# Mutating a nanobody against a cyclo-malto-dextrinase C-terminal domain-containing protein

The target was a cyclo-malto-dextrinase C-terminal domain-containing protein from a Saprospiraceae bacterium.

Target sequence, possibly a single domain of the protein: MTQFLPTDGVYAYARFDASGTVLVFMNVNDKPVSFDTKRFAERMTGFTKAKNVETDAVINDLSKISLEKHQTLVLELIR

Starting nanobody, numbered sequentially along the chain: QVQLVESGGGLVQAGGSLRLSCGASGTTSPIDVMGWYRQASGKQRELVASIFLNGLEAYADSVKGRFTISRDNAKNTVYLQMNSLKPEDTAVYYCKALQIIRVRRYDYWGQGTQVTVSS

Computed backbone of the complex, before any changes:
């Protein structure tokens, strides 16, 4: 498990094993937030896409993430 | 499966306090996020507060400074201390748990506990 320092009201961590890598984002602000993903590169390098595990939607651009207020986003990283 | 049991709801006068508890059972894996939502009659369910494994807390702006969420990992229990209660806090309060096992997300809800704040 890798934790990233909370920044701008966004908490993030990664969980991983032999079956895959999951990246979790939590917007603790009572408002929407958008941010680039540069500071998460330690666990995102080598992946090009992600799947939202709640909705099964595929995200093809991992450079920027947007969250609704209090949203917890769980992404399965895909090569 | 995870089961959530809430307690501590009730009737209280405005300005009073209540403490809600929610115990989680049925799992040996960590629960990533625990929290409280509320639903007033005729309204959508809204987040009140959440707490992560690392202790990070999130609050709705309407309850900041009045409500405090806490977590006892040994008991797998989450608490909501509600101070300076107002009539607009009247709602059914639901415990919520989010658990991530491998690459799967699981969301669990309690049955709810009524909080009524009289003026």
């Amino acid at each position: 498990m890798t934790q990233f320092l909370p920044t701008d009201g966004v908490y993030a961590y990664a969980r991983f094993d032999a079956s895959g890598t999951v990246l979790v984002f939590m917007n603790v602000n009572d408002k929407p937030v958008s941010f680039d993903t540069k500071r998460f590169a330690e666990r995102m390098t080598g992946f090009t896409k992600a799947k939202n595990v709640e909705t099964d939607a595929v995200i093809n651009d991992l450079s920027k993430i947007s969250l609704e207020k209090h949203q917890t986003l769980v992404l399965e990283l895909i090569r | 499966q995870v089961q959530l049991v809430e307690s501590g709801g009730g009737l209280v006068q405005a300005g009073g306090s209540l403490r809600l508890s929610c115990g989680a059972s049925g799992t040996t894996s960590p629960i990533d996020v625990m929290g409280w939502y509320r639903q007033a009659s005729g309204k959508q369910r809204e987040l009140v507060a959440s707490i992560f494994l690392n202790g990070l807390e999130a609050y709705a702006d309407s309850v900041k400074g009045r409500f405090t969420i806490s977590r006892d990992n040994a008991k797998n229990t989450v608490y909501l201390q509600m101070n300076s209660l107002k009539p607009e806090d009247t709602a059914v309060y639901y415990c919520k748990a989010l658990q991530i096992i491998r690459v799967r997300r699981y969301d669990y809800w309690g049955q709810g506990t009524q909080v009524t704040v009289s003026s």

Every structure and binding outcome described here was predicted by computation rather than measured.

## 1. V103->Y and R105->I

The CDR3 mutations V103->Y and R105->I were strongly disfavored by the calculation, so the starting nanobody remained the baseline. Its V103 lay against target G20, V22 and E76. Its R105 formed a salt bridge with target E54, hydrogen-bonded to the T72 backbone and packed against V53 and V74.

The mutant could not be placed reliably on the target. Isoleucine can make neither of arginine's polar interactions, a plausible cause, although the bulky tyrosine may also have interfered.

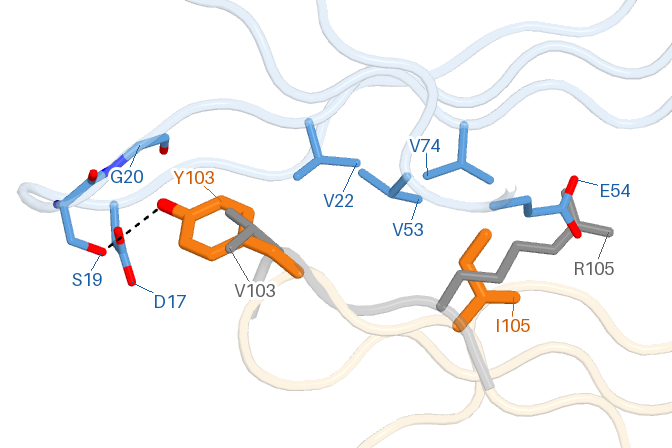
V103->Y and R105->I near target V22, E54 and V74, with old side chains in gray, new ones in orange and target residues in blue. In every panel, a dashed line is a polar contact in that particular model; some don't hold up in repeat predictions, and the text doesn't count them.

## 2. D32->Y and S50->T

Predicted affinity was lower with D32->Y in CDR1 and S50->T in CDR2. In the baseline, D32 paired with the positive charge of target R15 and hydrogen-bonded to Y13, while nanobody S50 only grazed target M26. No dependable complex emerged. Losing the salt bridge seemed the likelier cause, but the two mutations were not separated.

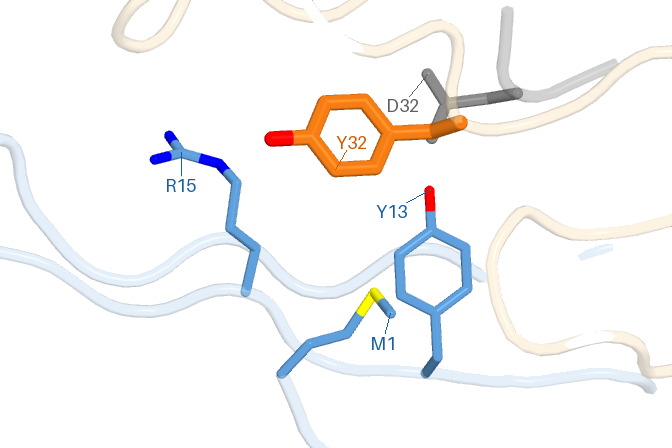
D32->Y beside target M1, Y13 and R15.

## 3. I100->E and R102->T

With I100->E and R102->T in CDR3, the nanobody was far less likely to bind, by the model. I100 had rested on target V24 and V74, with a backbone hydrogen bond to R15, whereas nanobody R102 had made only glancing contacts. The mutant's position was uncertain, but placing a charged glutamate against two valines was probably costly.

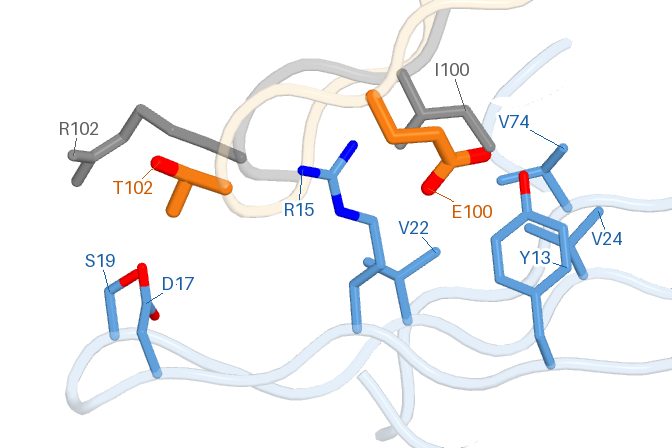
I100->E and R102->T with target R15, D17, V24 and V74.

## 4. A58->M, I100->W and R105->N

Combining A58->M in CDR2 with I100->W and R105->N in CDR3 was expected to reduce affinity sharply. The small A58 had sat against target V28, and I100 against target V24 and V74, so larger residues may have crowded both spots. Asparagine also lacked the charge with which R105 had engaged target E54. Without a credible bound structure, these explanations could not be told apart.

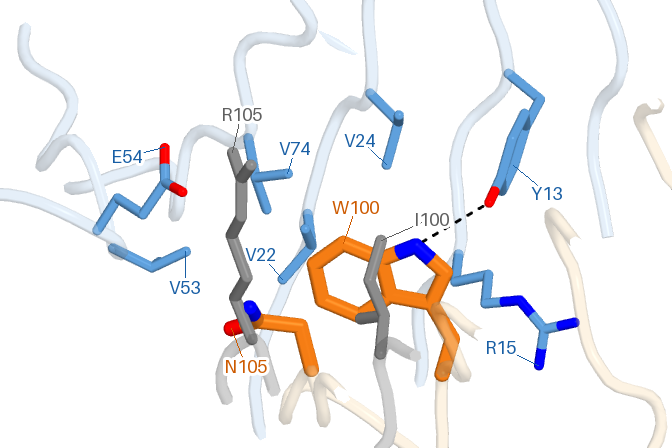
I100->W and R105->N with target V24, E54 and V74.

## 5. D32->S, N54->K and I100->F

The calculation heavily disfavored D32->S, N54->K and I100->F, one mutation in each CDR, and settled on no clear binding mode. Serine could not keep the salt bridge from D32 to target R15. Lysine replaced an asparagine that had hydrogen-bonded to target Y11, and phenylalanine brought a rigid ring to where I100 had met the target's valines. Any of these could have contributed.

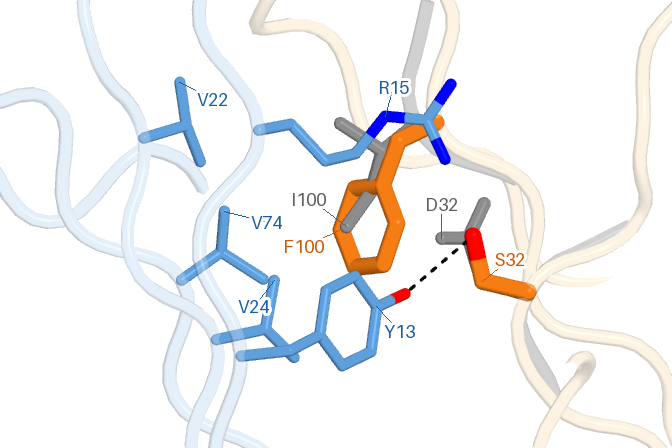
I100->F and D32->S with target Y13, R15, V24 and V74.

## 6. L56->V and L98->I

Predicted affinity was essentially unchanged by L56->V in CDR2 and L98->I in CDR3, and neither was kept. L56 had touched target Y11 and V28, while the shorter valine reached only Y11. Nanobody I98 lay against target T72, as leucine had. Both positions apparently tolerated a modest reshaping of an aliphatic side chain.

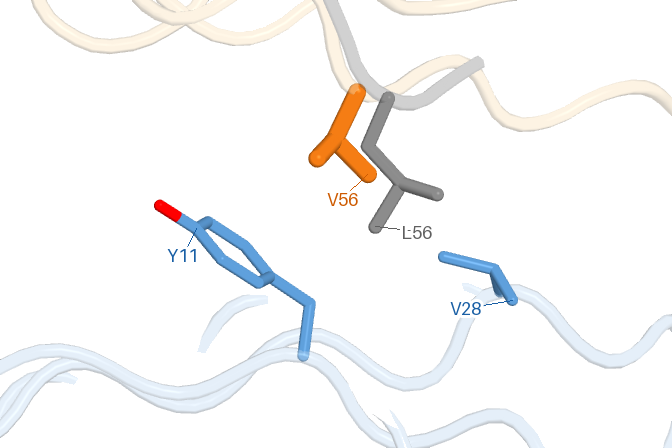
L56->V beside target Y11 and V28.

## 7. D32->E, R102->Y and R105->N

The mutant carrying D32->E, R102->Y and R105->N had much lower predicted affinity and yielded no trustworthy complex. Glutamate preserved the charge facing target R15 but lengthened the side chain, and nanobody R102 had been peripheral. As in the first mutant, removing R105 took away the partner of target E54, which suggested, without isolating it, that this arginine mattered.

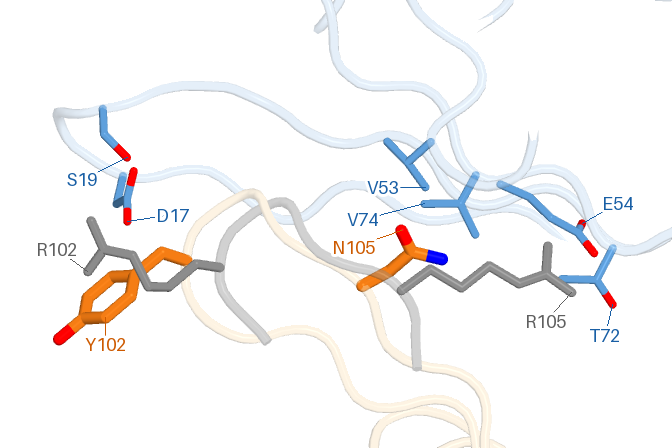
R105->N and R102->Y with target D17, S19, E54 and T72.

## 8. S29->L, P30->S and L56->Q

The calculation was indifferent to S29->L and P30->S in CDR1 together with L56->Q in CDR2, so the baseline stood. Neither CDR1 position had a persistent contact before or after. Q56 kept leucine's contact with target Y11, exchanged V28 for Q3 and hydrogen-bonded to the F4 backbone.

The nanobody also shifted. Its L47, S50 and L53 gained contacts with target V28, M26 and M1, respectively, while its N54 left target Y11 and its A58 left target V28. Gains and losses may have cancelled.

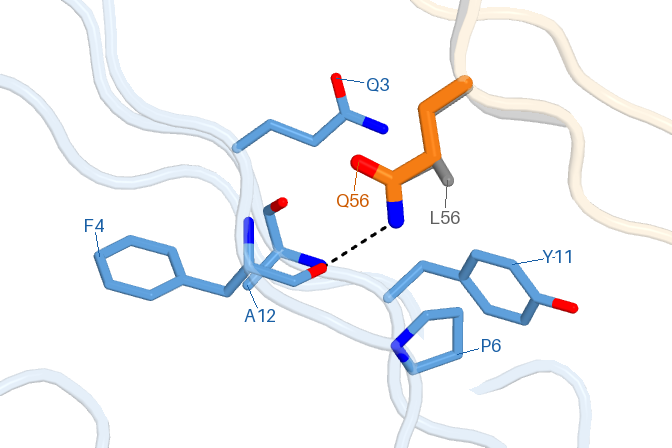
L56->Q near target Q3, F4 and Y11, with the old nanobody superimposed on the new pose.

## 9. N54->G, L56->I and V103->L

N54->G, L56->I and V103->L left the nanobody about as likely to bind, by the model, and were not adopted. Glycine gave up the hydrogen bond and packing between N54 and target Y11, though nanobody I56 still met that ring. L103 retained target G20 and V22 and reached R15 and D17 instead of E76, while nanobody I100 lost target V24. The N54 hydrogen bond thus appeared dispensable in this combination.

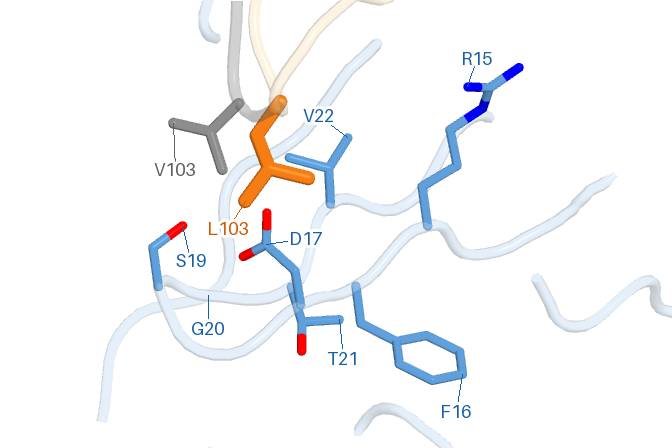
V103->L among target R15, D17, G20 and V22.

## 10. N54->D, A58->P and V103->L

The modelled interface improved with N54->D, A58->P and V103->L, and this mutant became the baseline. As the nanobody shifted, position 54 moved from target Y11 to M1 and Y13 and made a backbone hydrogen bond to Q3. P58 lay against target Y11 and M26, where alanine had touched V28. L103 kept target G20 and E76 and traded V22 for S19.

Elsewhere, nanobody D32 added packing against target Y13, and framework L47 gained target V28 and a backbone hydrogen bond to H70. Framework D61 lost its packing and backbone hydrogen bond with the like-charged target D30. Proline's compact, nonpolar ring may have suited the tyrosine and methionine surface, but no single mutation could be credited.

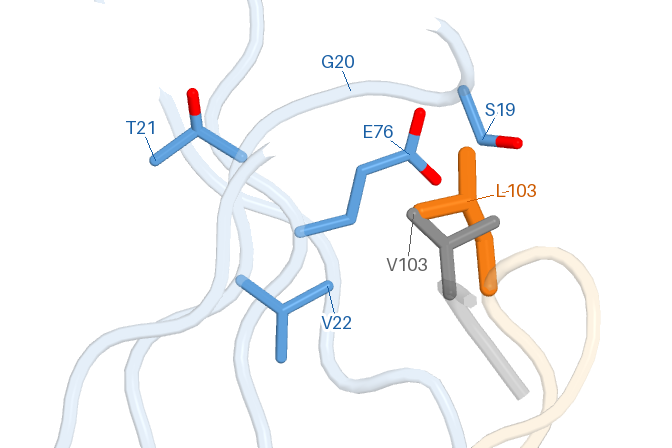
V103->L among target S19, G20, V22 and E76.

## 11. D32->Y, V33->W and L56->W

Against the new baseline, D32->Y, V33->W and L56->W were expected to reduce affinity greatly. D32 had engaged target Y13 and R15, its CDR1 neighbor V33 had brushed target M26, and L56 had leaned on target Y11. The calculation found no convincing arrangement for the mutant. The missing negative charge, crowding by three aromatic side chains, or both could have been responsible.

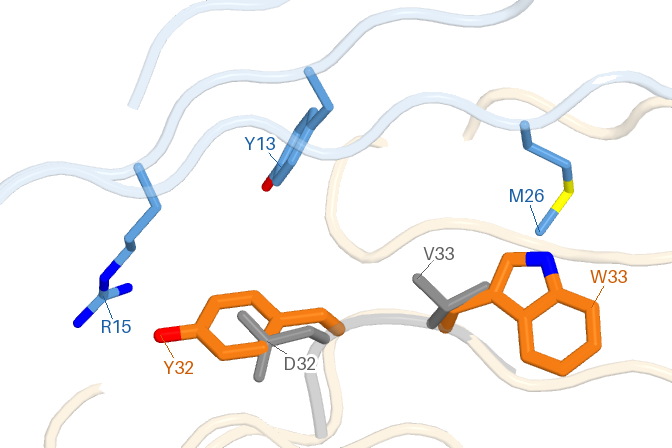
D32->Y and V33->W with target Y13, R15 and M26.

## 12. D32->S, L103->M and R104->Q

The modelled interface deteriorated with D32->S, L103->M and R104->Q. Serine only skimmed target Y13 and R15, losing aspartate's hydrogen bond and salt bridge, and nanobody L53 also parted from target Y13. M103 kept leucine's contacts and added target V22. In CDR3, R104 had formed a salt bridge with target D56 while lying near the like-charged K51, whereas glutamine made no lasting contact. The losses around position 32 offered the simplest, though unproven, explanation.

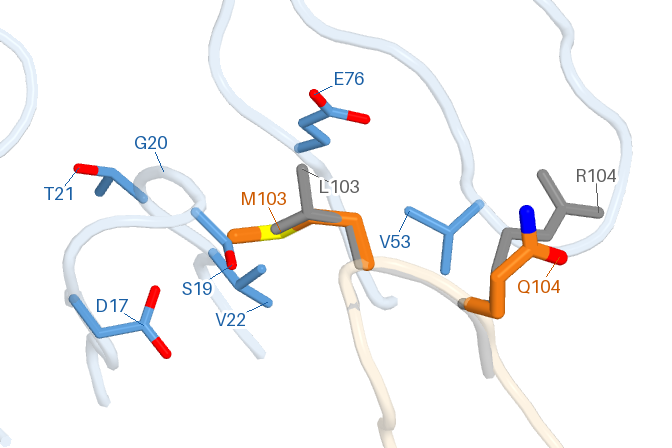
L103->M and R104->Q with target S19, G20, V22 and E76.

## 13. G55->Q, L56->I and L103->S

Predicted affinity fell steeply with G55->Q, L56->I and L103->S, even though CDR2 gained contacts. Q55 hydrogen-bonded to target Q3, which glycine had hardly touched. I56 added target Q3 to Y11, and nanobody P58 reached target V28.

However, S103 kept only target E76, giving up S19 and G20. Nanobody D32 and D54 lost packing against target Y13, and nanobody L98 lost target V74. New contacts around Q3 apparently could not offset looser packing elsewhere.

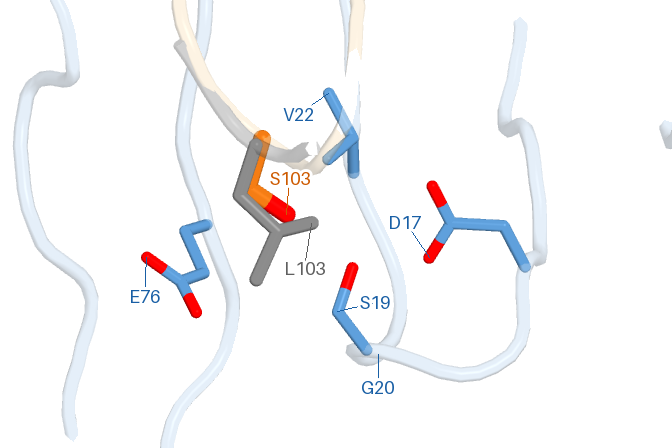
L103->S near target S19, G20 and E76.

## 14. F52->T and L98->P

By the model, F52->T in CDR2 and L98->P in CDR3 made binding far less likely. The F52 ring had spanned target Y11, Y13 and M26, and L98 had covered target T72 and V74. The mutant had no well-defined placement. Threonine was probably too small to replace the ring, and proline may have distorted the base of CDR3.

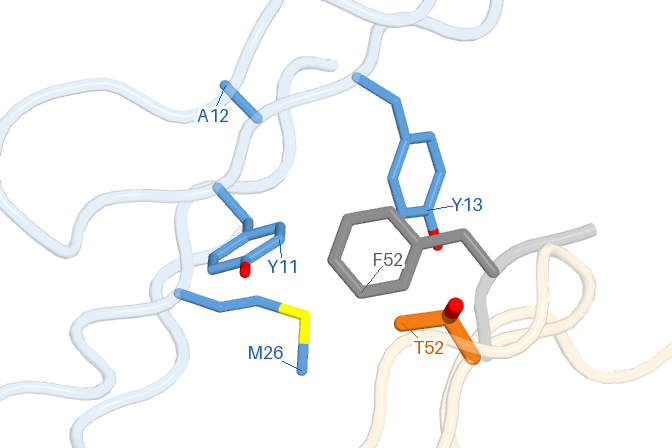
F52->T facing target Y11, Y13 and M26.

## 15. D54->W and Y59->M

D54->W and Y59->M in CDR2 made no appreciable difference to predicted affinity and were not retained. Tryptophan lay across target M1, Q3, Y13 and R15 but lacked the backbone hydrogen bond to Q3 seen with aspartate. Position 59 stayed marginal. Nanobody L56 gained target P6, while nanobody L53 and L98 lost target Y13 and V74, respectively. Position 54 evidently had room for bulk, with no net benefit here.

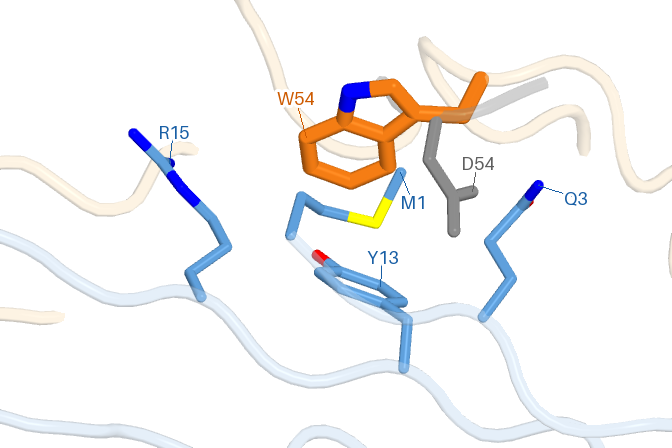
D54->W with target M1, Q3, Y13 and R15.

## 16. L56->Q and R104->K

L56->Q and R104->K were expected to enhance affinity, and both entered the baseline. Q56 preserved leucine's packing against target Y11 and added a hydrogen bond to the A12 backbone. K104 made no persistent contact, giving up both arginine's salt bridge with target D56 and its closeness to the positive K51.

Either the new hydrogen bond or reduced repulsion could have helped. Q56 had reached target F4 instead in the eighth mutant, which brought no predicted gain, so any benefit from glutamine may have depended on its surroundings.

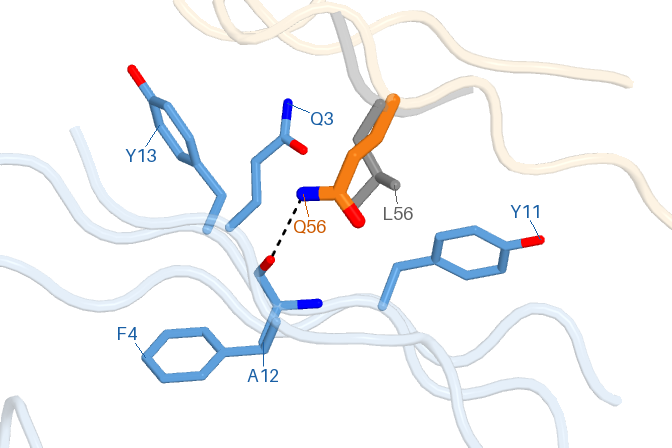
L56->Q beside target F4, Y11 and A12.

## 17. F52->M, P58->W and I100->D

The calculation strongly disfavored F52->M, P58->W and I100->D, and produced no reliable complex. F52 and P58 had shared target Y11 and M26, so replacing one ring with a flexible chain and greatly enlarging the other may have spoiled the fit. Aspartate also put a charge where I100 had met the nonpolar target V22 and V74.

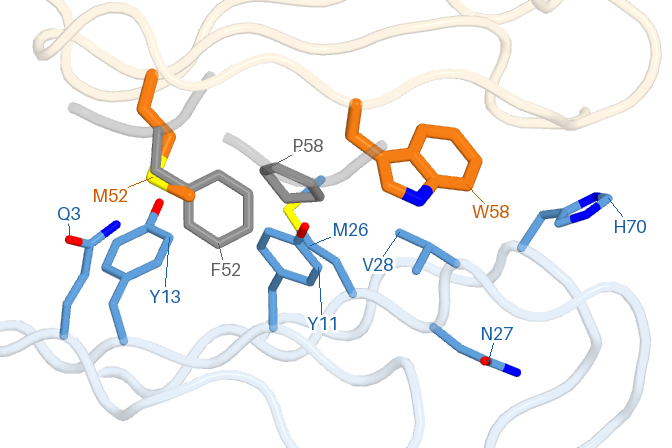
F52->M and P58->W with target Y11, Y13, M26 and V28.

## The resulting nanobody

The best design was the sixteenth mutant, carrying N54->D, L56->Q, A58->P, V103->L and R104->K. Its predicted affinity was much higher than that of the starting nanobody, although confidence in the modelled interface was moderate.

Final sequence: QVQLVESGGGLVQAGGSLRLSCGASGTTSPIDVMGWYRQASGKQRELVASIFLDGQEPYADSVKGRFTISRDNAKNTVYLQMNSLKPEDTAVYYCKALQIIRLKRYDYWGQGTQVTVSS

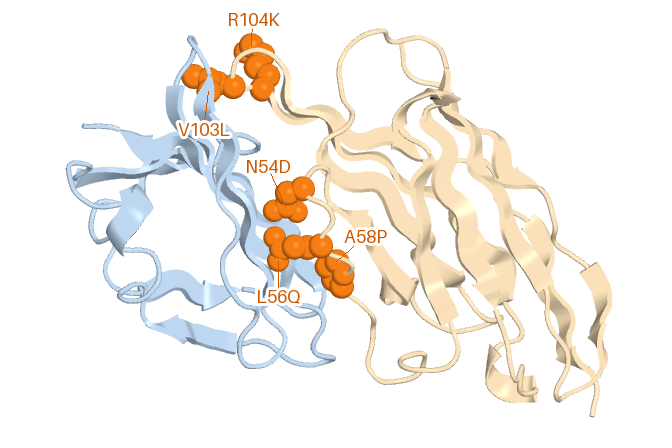
The whole final complex, with the target in pale blue, the nanobody in pale orange and side chains that differ from the start as orange spheres.

## What the predictions favored for this target

The predictions favored nonpolar packing across the target's strands, supported by two charge pairs: nanobody D32 with target R15, and nanobody R105 with target E54. The packing came from an aromatic F52 on target Y11, Y13 and M26, and from aliphatic residues at nanobody positions 98, 100 and 103 along target T72, V74, V22 and G20. The preferred CDR2 also had a compact proline at 58 and a glutamine at 56 that reached the target backbone. Positions 54 and 56 accepted the widest range of side chains.

The calculations argued against replacing D32, F52, I100 or R105, putting a large residue at 58 or proline at 98, and shrinking 103 to serine. Every mutant with such a change was disfavored, but each carried other mutations too, so these preferences remained inferences from combinations.